The target is a GCN5-related N-acetyltransferase from Methanoplanus.

Target sequence: METGIYRDSDFSGILSLDSQSGTDSYASAVYFRHAASIHADTFLVARDEERNIAGYCIGGIIPGNPEDGWILKIYVDCQRRHEGIGRRLLEETIGVLEDSGVKKICLTVSPANEPALLLYQRYGFTPEERIKDYFGEGEDRFLMVRNKSHPEV

Starting minibinder: SRVKRLEEKIPIFVEILVTGDFSKLKGLSEEEKSVVLNLYIMIKREGLEFTKENASKALKEYLKENQ

Folding the sequences together gives this model.
Amino acid sequence: METGIYRDSDFSGILSLDSQSGTDSYASAVYFRHAASIHADTFLVARDEERNIAGYCIGGIIPGNPEDGWILKIYVDCQRRHEGIGRRLLEETIGVLEDSGVKKICLTVSPANEPALLLYQRYGFTPEERIKDYFGEGEDRFLMVRNKSHPEV
Amino acid sequence: SRVKRLEEKIPIFVEILVTGDFSKLKGLSEEEKSVVLNLYIMIKREGLEFTKENASKALKEYLKENQ
Repeated sequence: METGIYRDSDFSGILSLDSQSGTDSYASAVYFRHAASIHADTFLVARDEERNIAGYCIGGIIPGNPEDGWILKIYVDCQRRHEGIGRRLLEETIGVLEDSGVKKICLTVSPANEPALLLYQRYGFTPEERIKDYFGEGEDRFLMVRNKSHPEV
Repeated sequence: SRVKRLEEKIPIFVEILVTGDFSKLKGLSEEEKSVVLNLYIMIKREGLEFTKENASKALKEYLKENQ
């Protein structure tokens, strides 16, 4: 399993993987093409030894807030979720963002997504807010934040 | 002690969980915010109501597992 920066050769594999979530394929294609351009340095892909796409994570820095990094989207192949791929993608994306100089990293996550909540908490994210109806009626999100720190041992 | 400090905060944790008003996390330490999230997960996993009794029970279990 190898993780690295998105390449255009990954596009069709990522789009195929995203179809597992039931997302509209055209909207996903538009999103990934834009992410590849706008977030080029923080779009990470996990590839197996046969070059199949096992997962991806898209990080970003919001214009106007260069000290604030974001995890915009993370997804792992539903058949490979017990291999630690999500943890590796998150860890490496956090590393790239913090090396670029951000002071904190934000994300939103469904309050119903226990595996993701536990994963993010493991990597120092804590809840800051519950945003009601963020993606429409009943689609609340937790806003979670990780502050960059150099804890003394 | 850490246990005493967290137990003294149970009323605030319960208020957040019962009302769903997470704006009140502002002013809690990172540890306390993490505790609230863990209580939320534990109570929800068991399909229980967000009550003072259930929050207190979950906190005791959380502290036992994280010693």

All structures and binding changes here come from a computational model, and none is measured.

## Mutant 1

First up is the binder's N38→H + Y40→L variant. Predicted verdict: a greatly impaired binder. Both positions lie in helix 3, where N38 hydrogen bonds to target Q121 and Y40 rests against target P111 and F142. The mutant has no reliable docked position. Losing the hydrogen bond or the aromatic ring could be responsible, so the starting design remains the current lead.

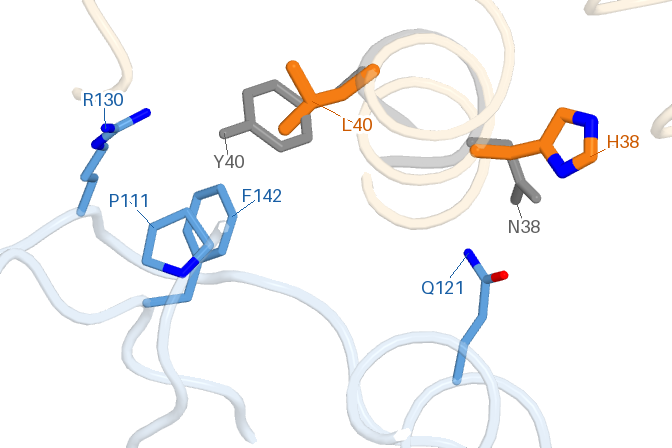
Y40→L and N38→H near target P111, Q121 and F142, with old side chains gray, new ones orange and target residues blue. Each close-up shows one of several predicted models, with close polar atoms joined by dashes; the text goes by what most predictions agree on, which may be fewer bonds.

## Mutant 2

In the current lead, G20→Y + L37→A is predicted to loosen binding sharply. L37, in helix 3, lies against target L117, Q121 and P127, and alanine would leave a gap there. G20 has no steady target contact, but its loop may need glycine's flexibility. The model cannot place this mutant dependably, and both replacements are dropped.

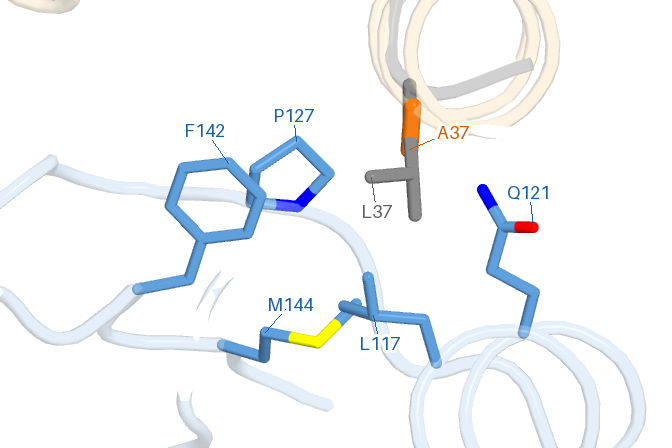
L37→A beside target L117, Q121 and P127.

## Mutant 3

For predicted binding, E30→A is essentially unchanged. This helix 3 glutamate hydrogen bonds to target N147, whereas alanine only grazes target T126. That bond appears dispensable, but removing it gains nothing, so E30 stays.

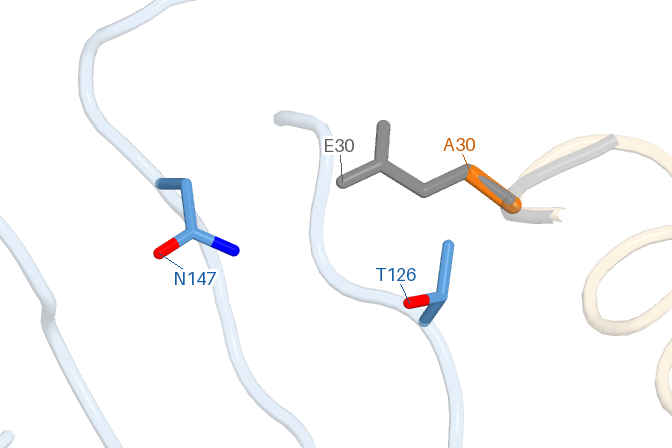
E30→A with target T126 and N147.

## Mutant 4

With G20→Y + I41→N, the predicted verdict is a much poorer binder. I41, in helix 3, meets E114, L117 and L118 on a target helix. Polar asparagine is an unlikely partner for those leucines. No convincing complex emerges, though the repeated G20→Y prevents blaming position 41 alone.

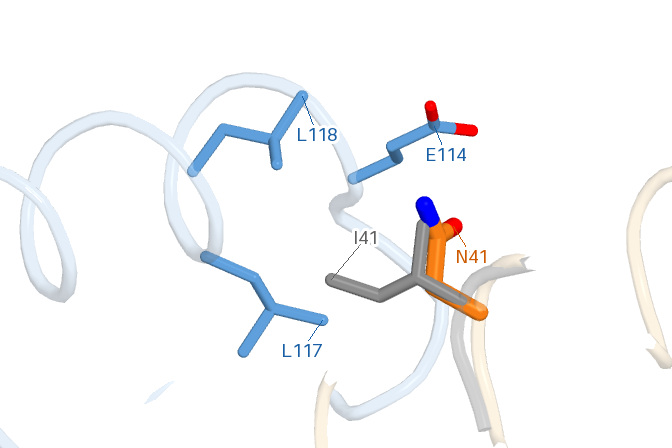
I41→N, overlaid on the earlier design's pose, with target E114, L117 and L118.

## Mutant 5

Introducing L25→A + S34→V + Y40→L greatly weakens modelled binding. L25, in helix 2, covers target P127, while S34, in helix 3, brushes target Q121 and T126. The mutant, whose placement is uncertain, trims the leucine, swaps a hydroxyl for a branched nonpolar group and again removes Y40's ring. Their effects cannot be separated.

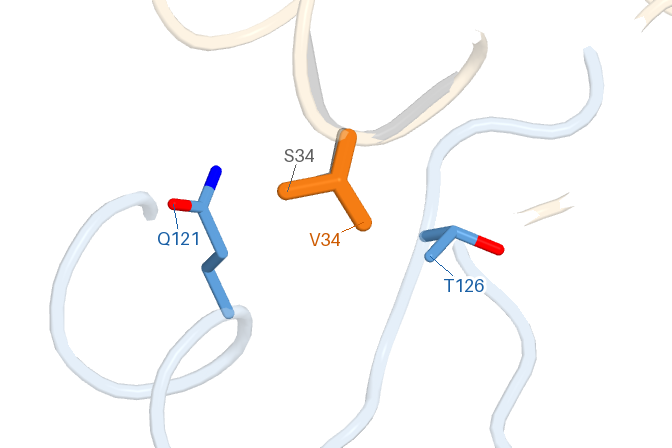
S34→V, overlaid on the earlier design's pose, near target Q121 and T126.

## Mutant 6

Expected binding for E30→I + L37→F + R45→Q is severely impaired. Neutral glutamine cannot keep the salt bridge from R45, in helix 3, to target E114, and phenylalanine may crowd L37's site. Without a trustworthy complex these are inferences, although E30→A makes the lost bond to target N147 a weaker suspect.

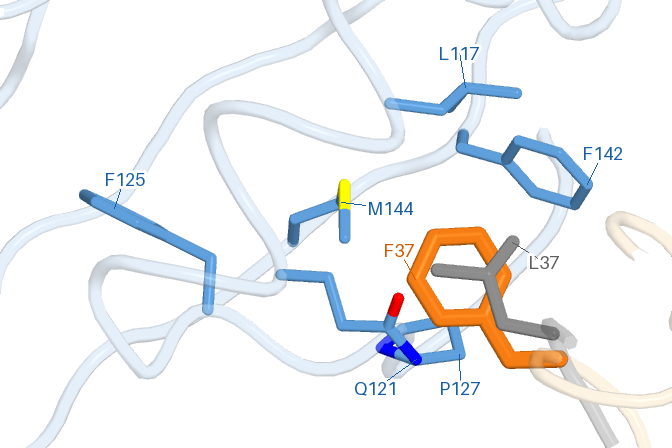
L37→F among target L117, Q121, P127 and F142.

## Mutant 7

Next is F22→W + K57→E. The prediction: an improved binder. F22, in helix 2, lies across E129, R130 and F142 on the target's strands. W22 retains R130 and F142, while binder I41 loses target E114. Position 57, in helix 4, has no steady contact either way.

The larger ring may cover the strands better, or the charge reversal may help indirectly, but the contacts do not explain the gain. Both replacements enter the current lead.

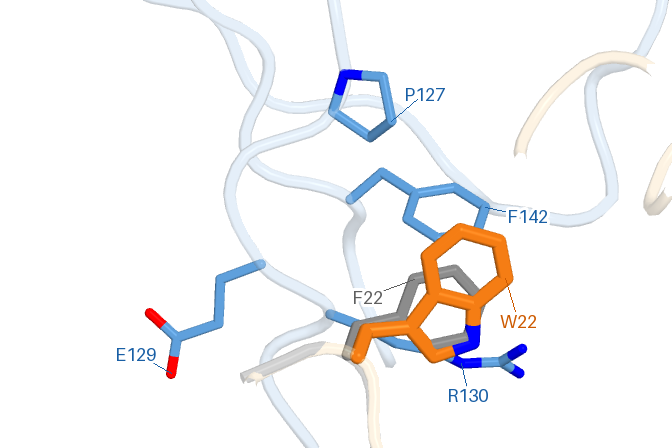
F22→W with target P127, E129, R130 and F142.

## Mutant 8

Added to the current lead, L37→W + N38→L + R45→Y loosens predicted binding drastically. Tryptophan puts a bulky ring where leucine meets target L117 and P127. The other replacements remove the side chains that hydrogen bond to target Q121 and pair with target E114. Any of these could explain why docking becomes unreliable.

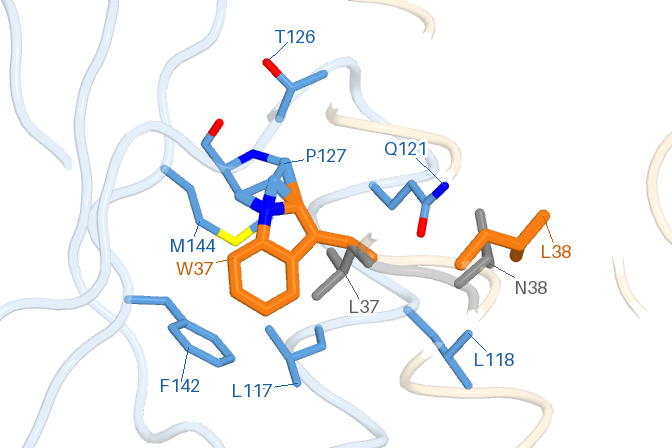
L37→W and N38→L near target L117, L118, Q121 and P127.

## Mutant 9

As modelled, K33→Y + R45→K binds far less well. K33, in helix 3, leans on target P127 and forms a salt bridge with target E128, which tyrosine cannot replace. Lysine at 45 stays positive but may reach target E114 less well than arginine. The mutant gives no dependable structure to test either idea.

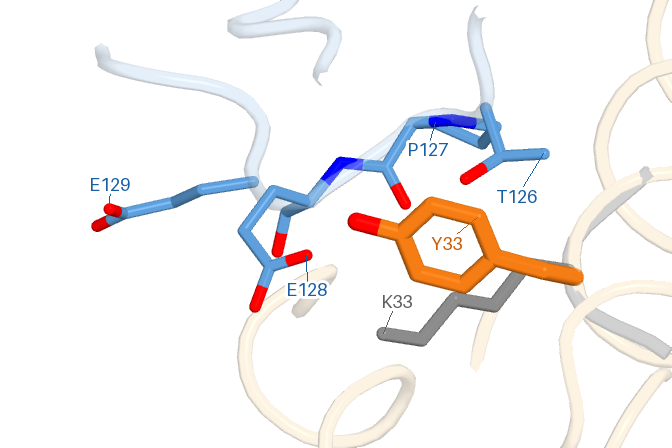
K33→Y, overlaid on the earlier design's pose, beside target T126, P127 and E128.

## Mutant 10

The computed verdict on L25→E + L37→F + Y40→L is a heavily impaired binder. L25 now contacts target P127 and E128, so glutamate would bring like charges together. The other two replacements have already appeared in poor mutants, and again the binding arrangement is unresolved.

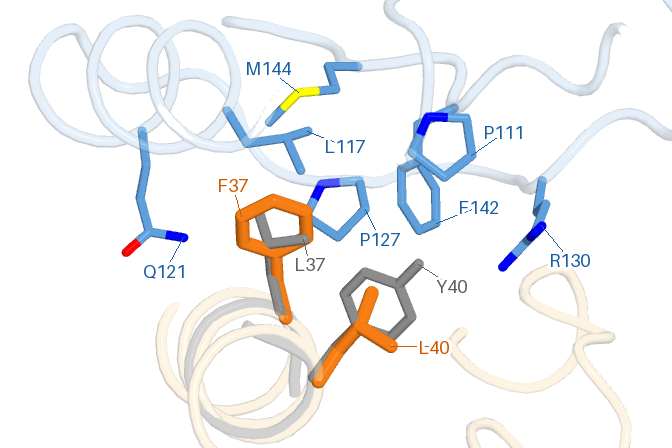
L37→F and Y40→L, overlaid on the earlier design's pose, with target P111, L117, P127 and F142.

## Mutant 11

Building in W22→F + L37→H + K44→L is expected to weaken binding greatly. K44, in helix 3, only skims target P111, A112 and E114. Phenylalanine at 22 docked well in the starting design, so suspicion for the uncertain docking falls on the polar histidine facing target L117 and P127, or on the lost charge at 44.

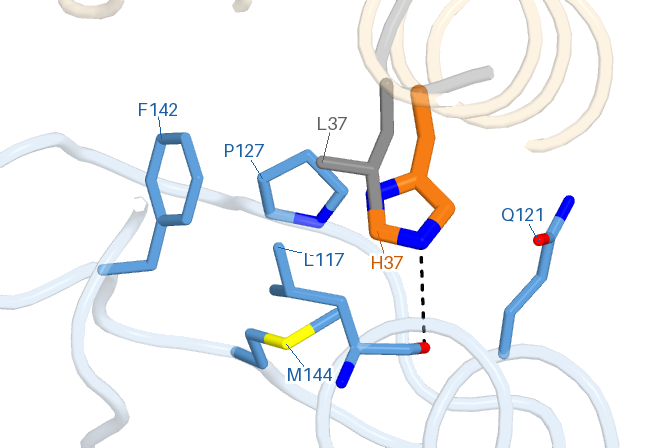
L37→H near target L117, Q121 and P127.

## Mutant 12

Predicted binding of L37→Q + Y40→R is far worse. L37 and Y40 cover a largely nonpolar surface made of target P111, L117, P127 and F142. Burying an amide and a charge there is probably costly, and the model finds no credible complex.

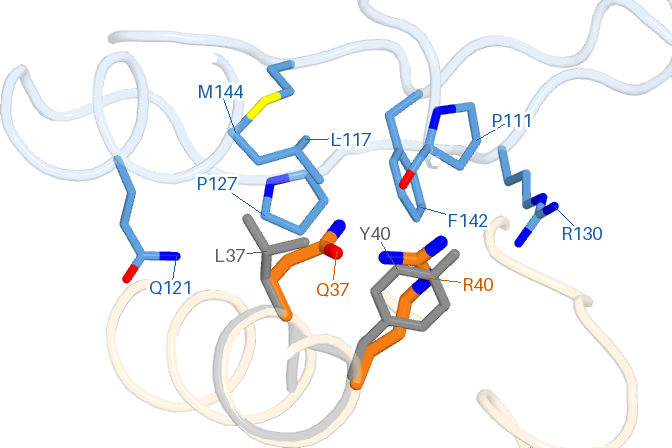
Y40→R and L37→Q, overlaid on the earlier design's pose, with target P111, L117, P127 and F142.

## Mutant 13

For N38→S, the modelled verdict is a better binder. Serine keeps the hydrogen bond to target Q121, and the backbone of binder S34 gains one to the same residue. Binder I41 and R45 also settle against target E114. The shorter side chain plausibly lets helix 3 sit more snugly. This replacement earns the credit alone and joins the current lead.

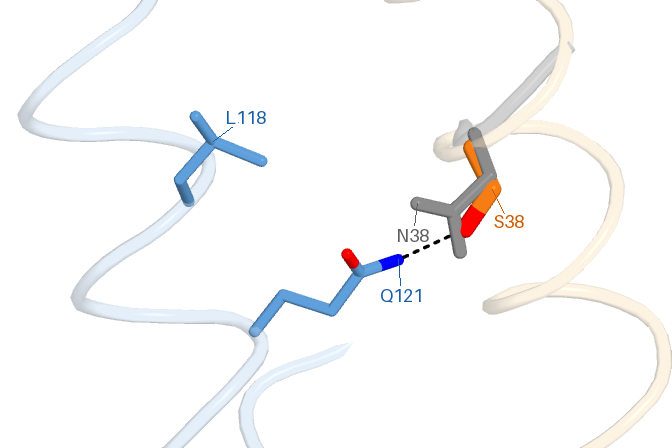
N38→S beside target L118 and Q121.

## Mutant 14

Together, I10→L + L25→A + K44→R tighten predicted binding. Position 10, in helix 1, stays off the interface. A25 largely withdraws from target P127, while R44 makes firmer contact with target A112 than lysine did.

The binder's contacts shift around them. W22 picks up target P127 and E129, and K26 meets target E128. Meanwhile K33 loses target P127, L37 loses target L117, and R45 gives up its nonpolar contact with target E114.

Alanine may make room for W22, but no replacement is isolated. All three enter the current lead, and L25→A now looks an unlikely sole cause of mutant 5's decline.

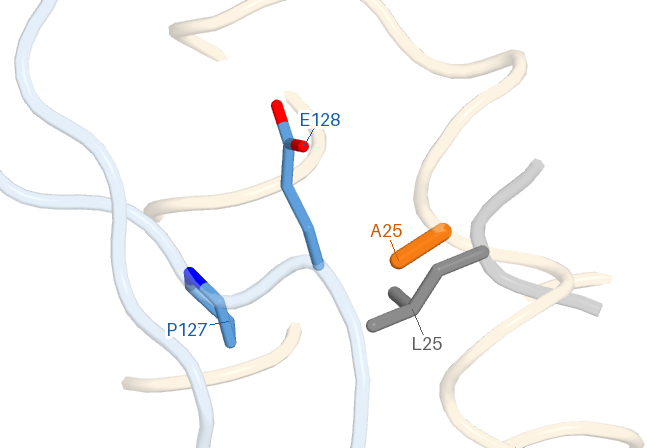
L25→A next to target P127 and E128.

## Mutant 15

In computed binding, E30→P + E61→Q is about level with the current lead. Proline gives up the hydrogen bond to target N147 and just grazes target T126, much as alanine did. Position 61, in helix 4, has no steady contact before or after. Position 30 again looks tolerant, and neither replacement is kept.

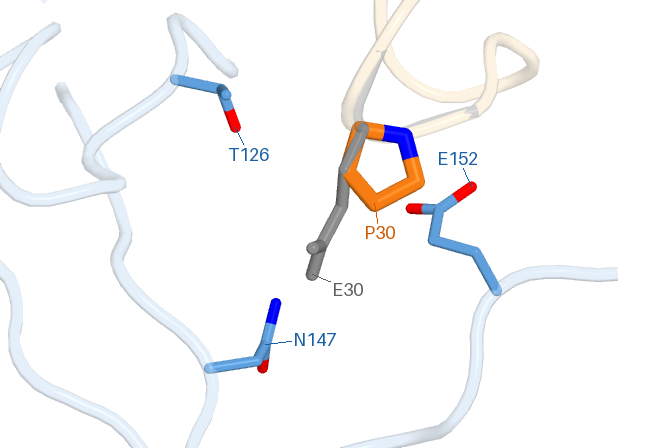
E30→P with target T126 and N147.

## Mutant 16

The forecast for E30→Q + L37→I + I41→F is a much weaker binder. Given the tolerance at 30, the other replacements are likelier causes of its uncertain placement. Isoleucine branches closer to the backbone than L37, which meets target Q121 and P127, and phenylalanine may overfill I41's site by target L117 and L118. Shape seems to matter as well as hydrophobicity.

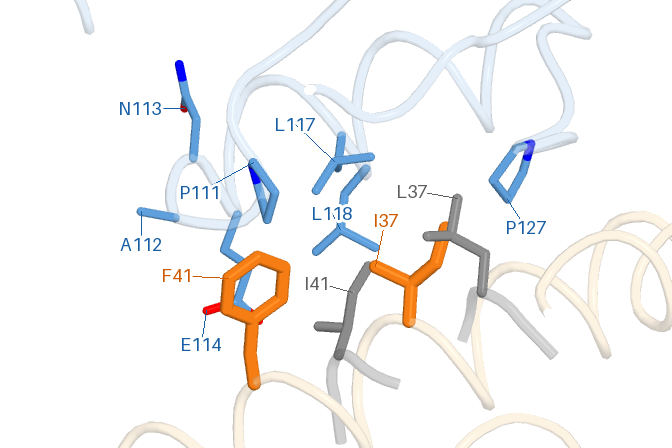
I41→F and L37→I near target E114, L117, L118 and P127.

## Mutant 17

Placed in the current lead, K33→R preserves predicted binding. Arginine keeps the salt bridge to target E128 and the contact with T126, adding a hydrogen bond to T126 and close contact with P127 and E128. The extra contacts bring no clear gain, so K33 stays, though either positive side chain appears suitable.

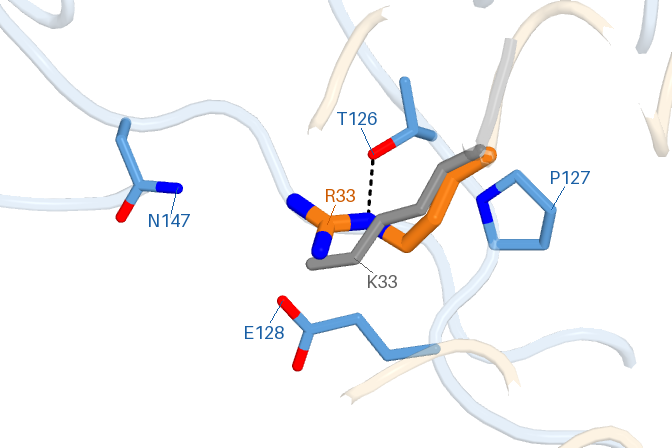
K33→R with target T126, P127 and E128.

## Mutant 18

Modelled binding of K33→Y + R44→M is strongly impaired. Y33 still touches target T126, but the salt bridge to target E128 is gone. M44 keeps target A112 and adds E114. Elsewhere, binder Y40 gains target L117 and R45 lies against target E114, while W22 loses target R130 and K26 loses target E128.

Removing two positive charges near the target's glutamates probably outweighs the new contacts, though neither replacement is tested alone.

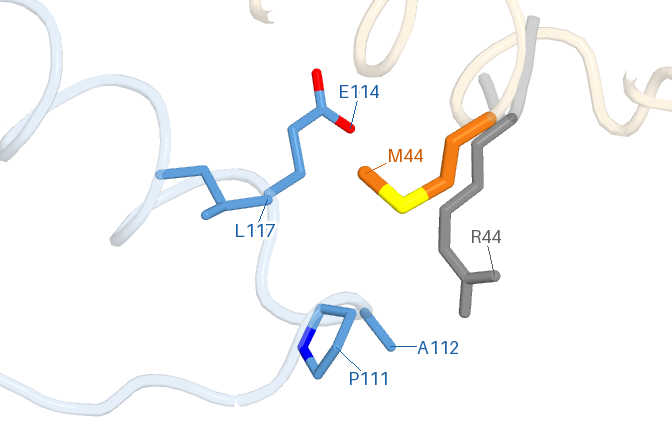
R44→M near target P111, A112 and E114.

## What the predictions favor

The overall best is mutant 14, carrying I10→L + F22→W + L25→A + N38→S + K44→R + K57→E. It has a confidently modelled interface and is predicted to bind far better than the starting design.

Final sequence: SRVKRLEEKLPIFVEILVTGDWSKAKGLSEEEKSVVLSLYIMIRREGLEFTKENASEALKEYLKENQ

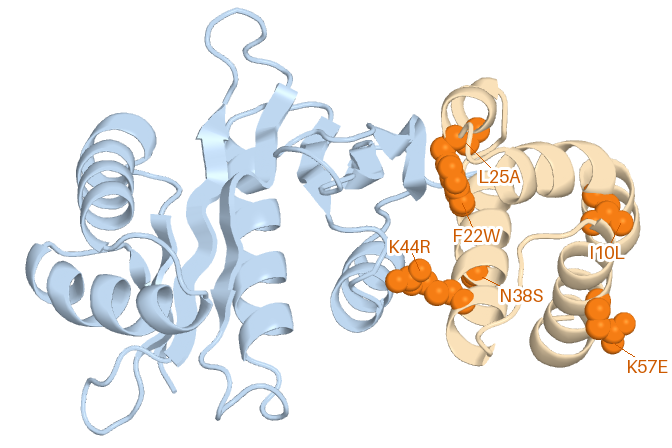
The final complex, with the target pale blue, the binder pale orange and side chains that differ from the start shown as orange spheres.

The predictions favor a nonpolar core on binder helix 3: leucine at 37 against target Q121 and P127, isoleucine at 41 against target L117 and L118, and tyrosine at 40 against target P111 and F142, also hydrogen bonding to P111's backbone. A large aromatic at 22 covers the target's strands, with alanine at 25 beside it. Serines at 34 and 38 hydrogen bond to target Q121, and the one at 38 is the only gain traced to a single replacement.

Around this core, the model favors lysine or arginine at 33 for target E128, arginine at 45 for target E114, and arginine at 44 beside target A112. Position 30 is forgiving.

Avoid reshaping or adding polarity at 37, 40 and 41, removing the flanking positive charges, or putting tyrosine in place of G20. These cautions all come from combined replacements, so the cost of each alone remains uncertain.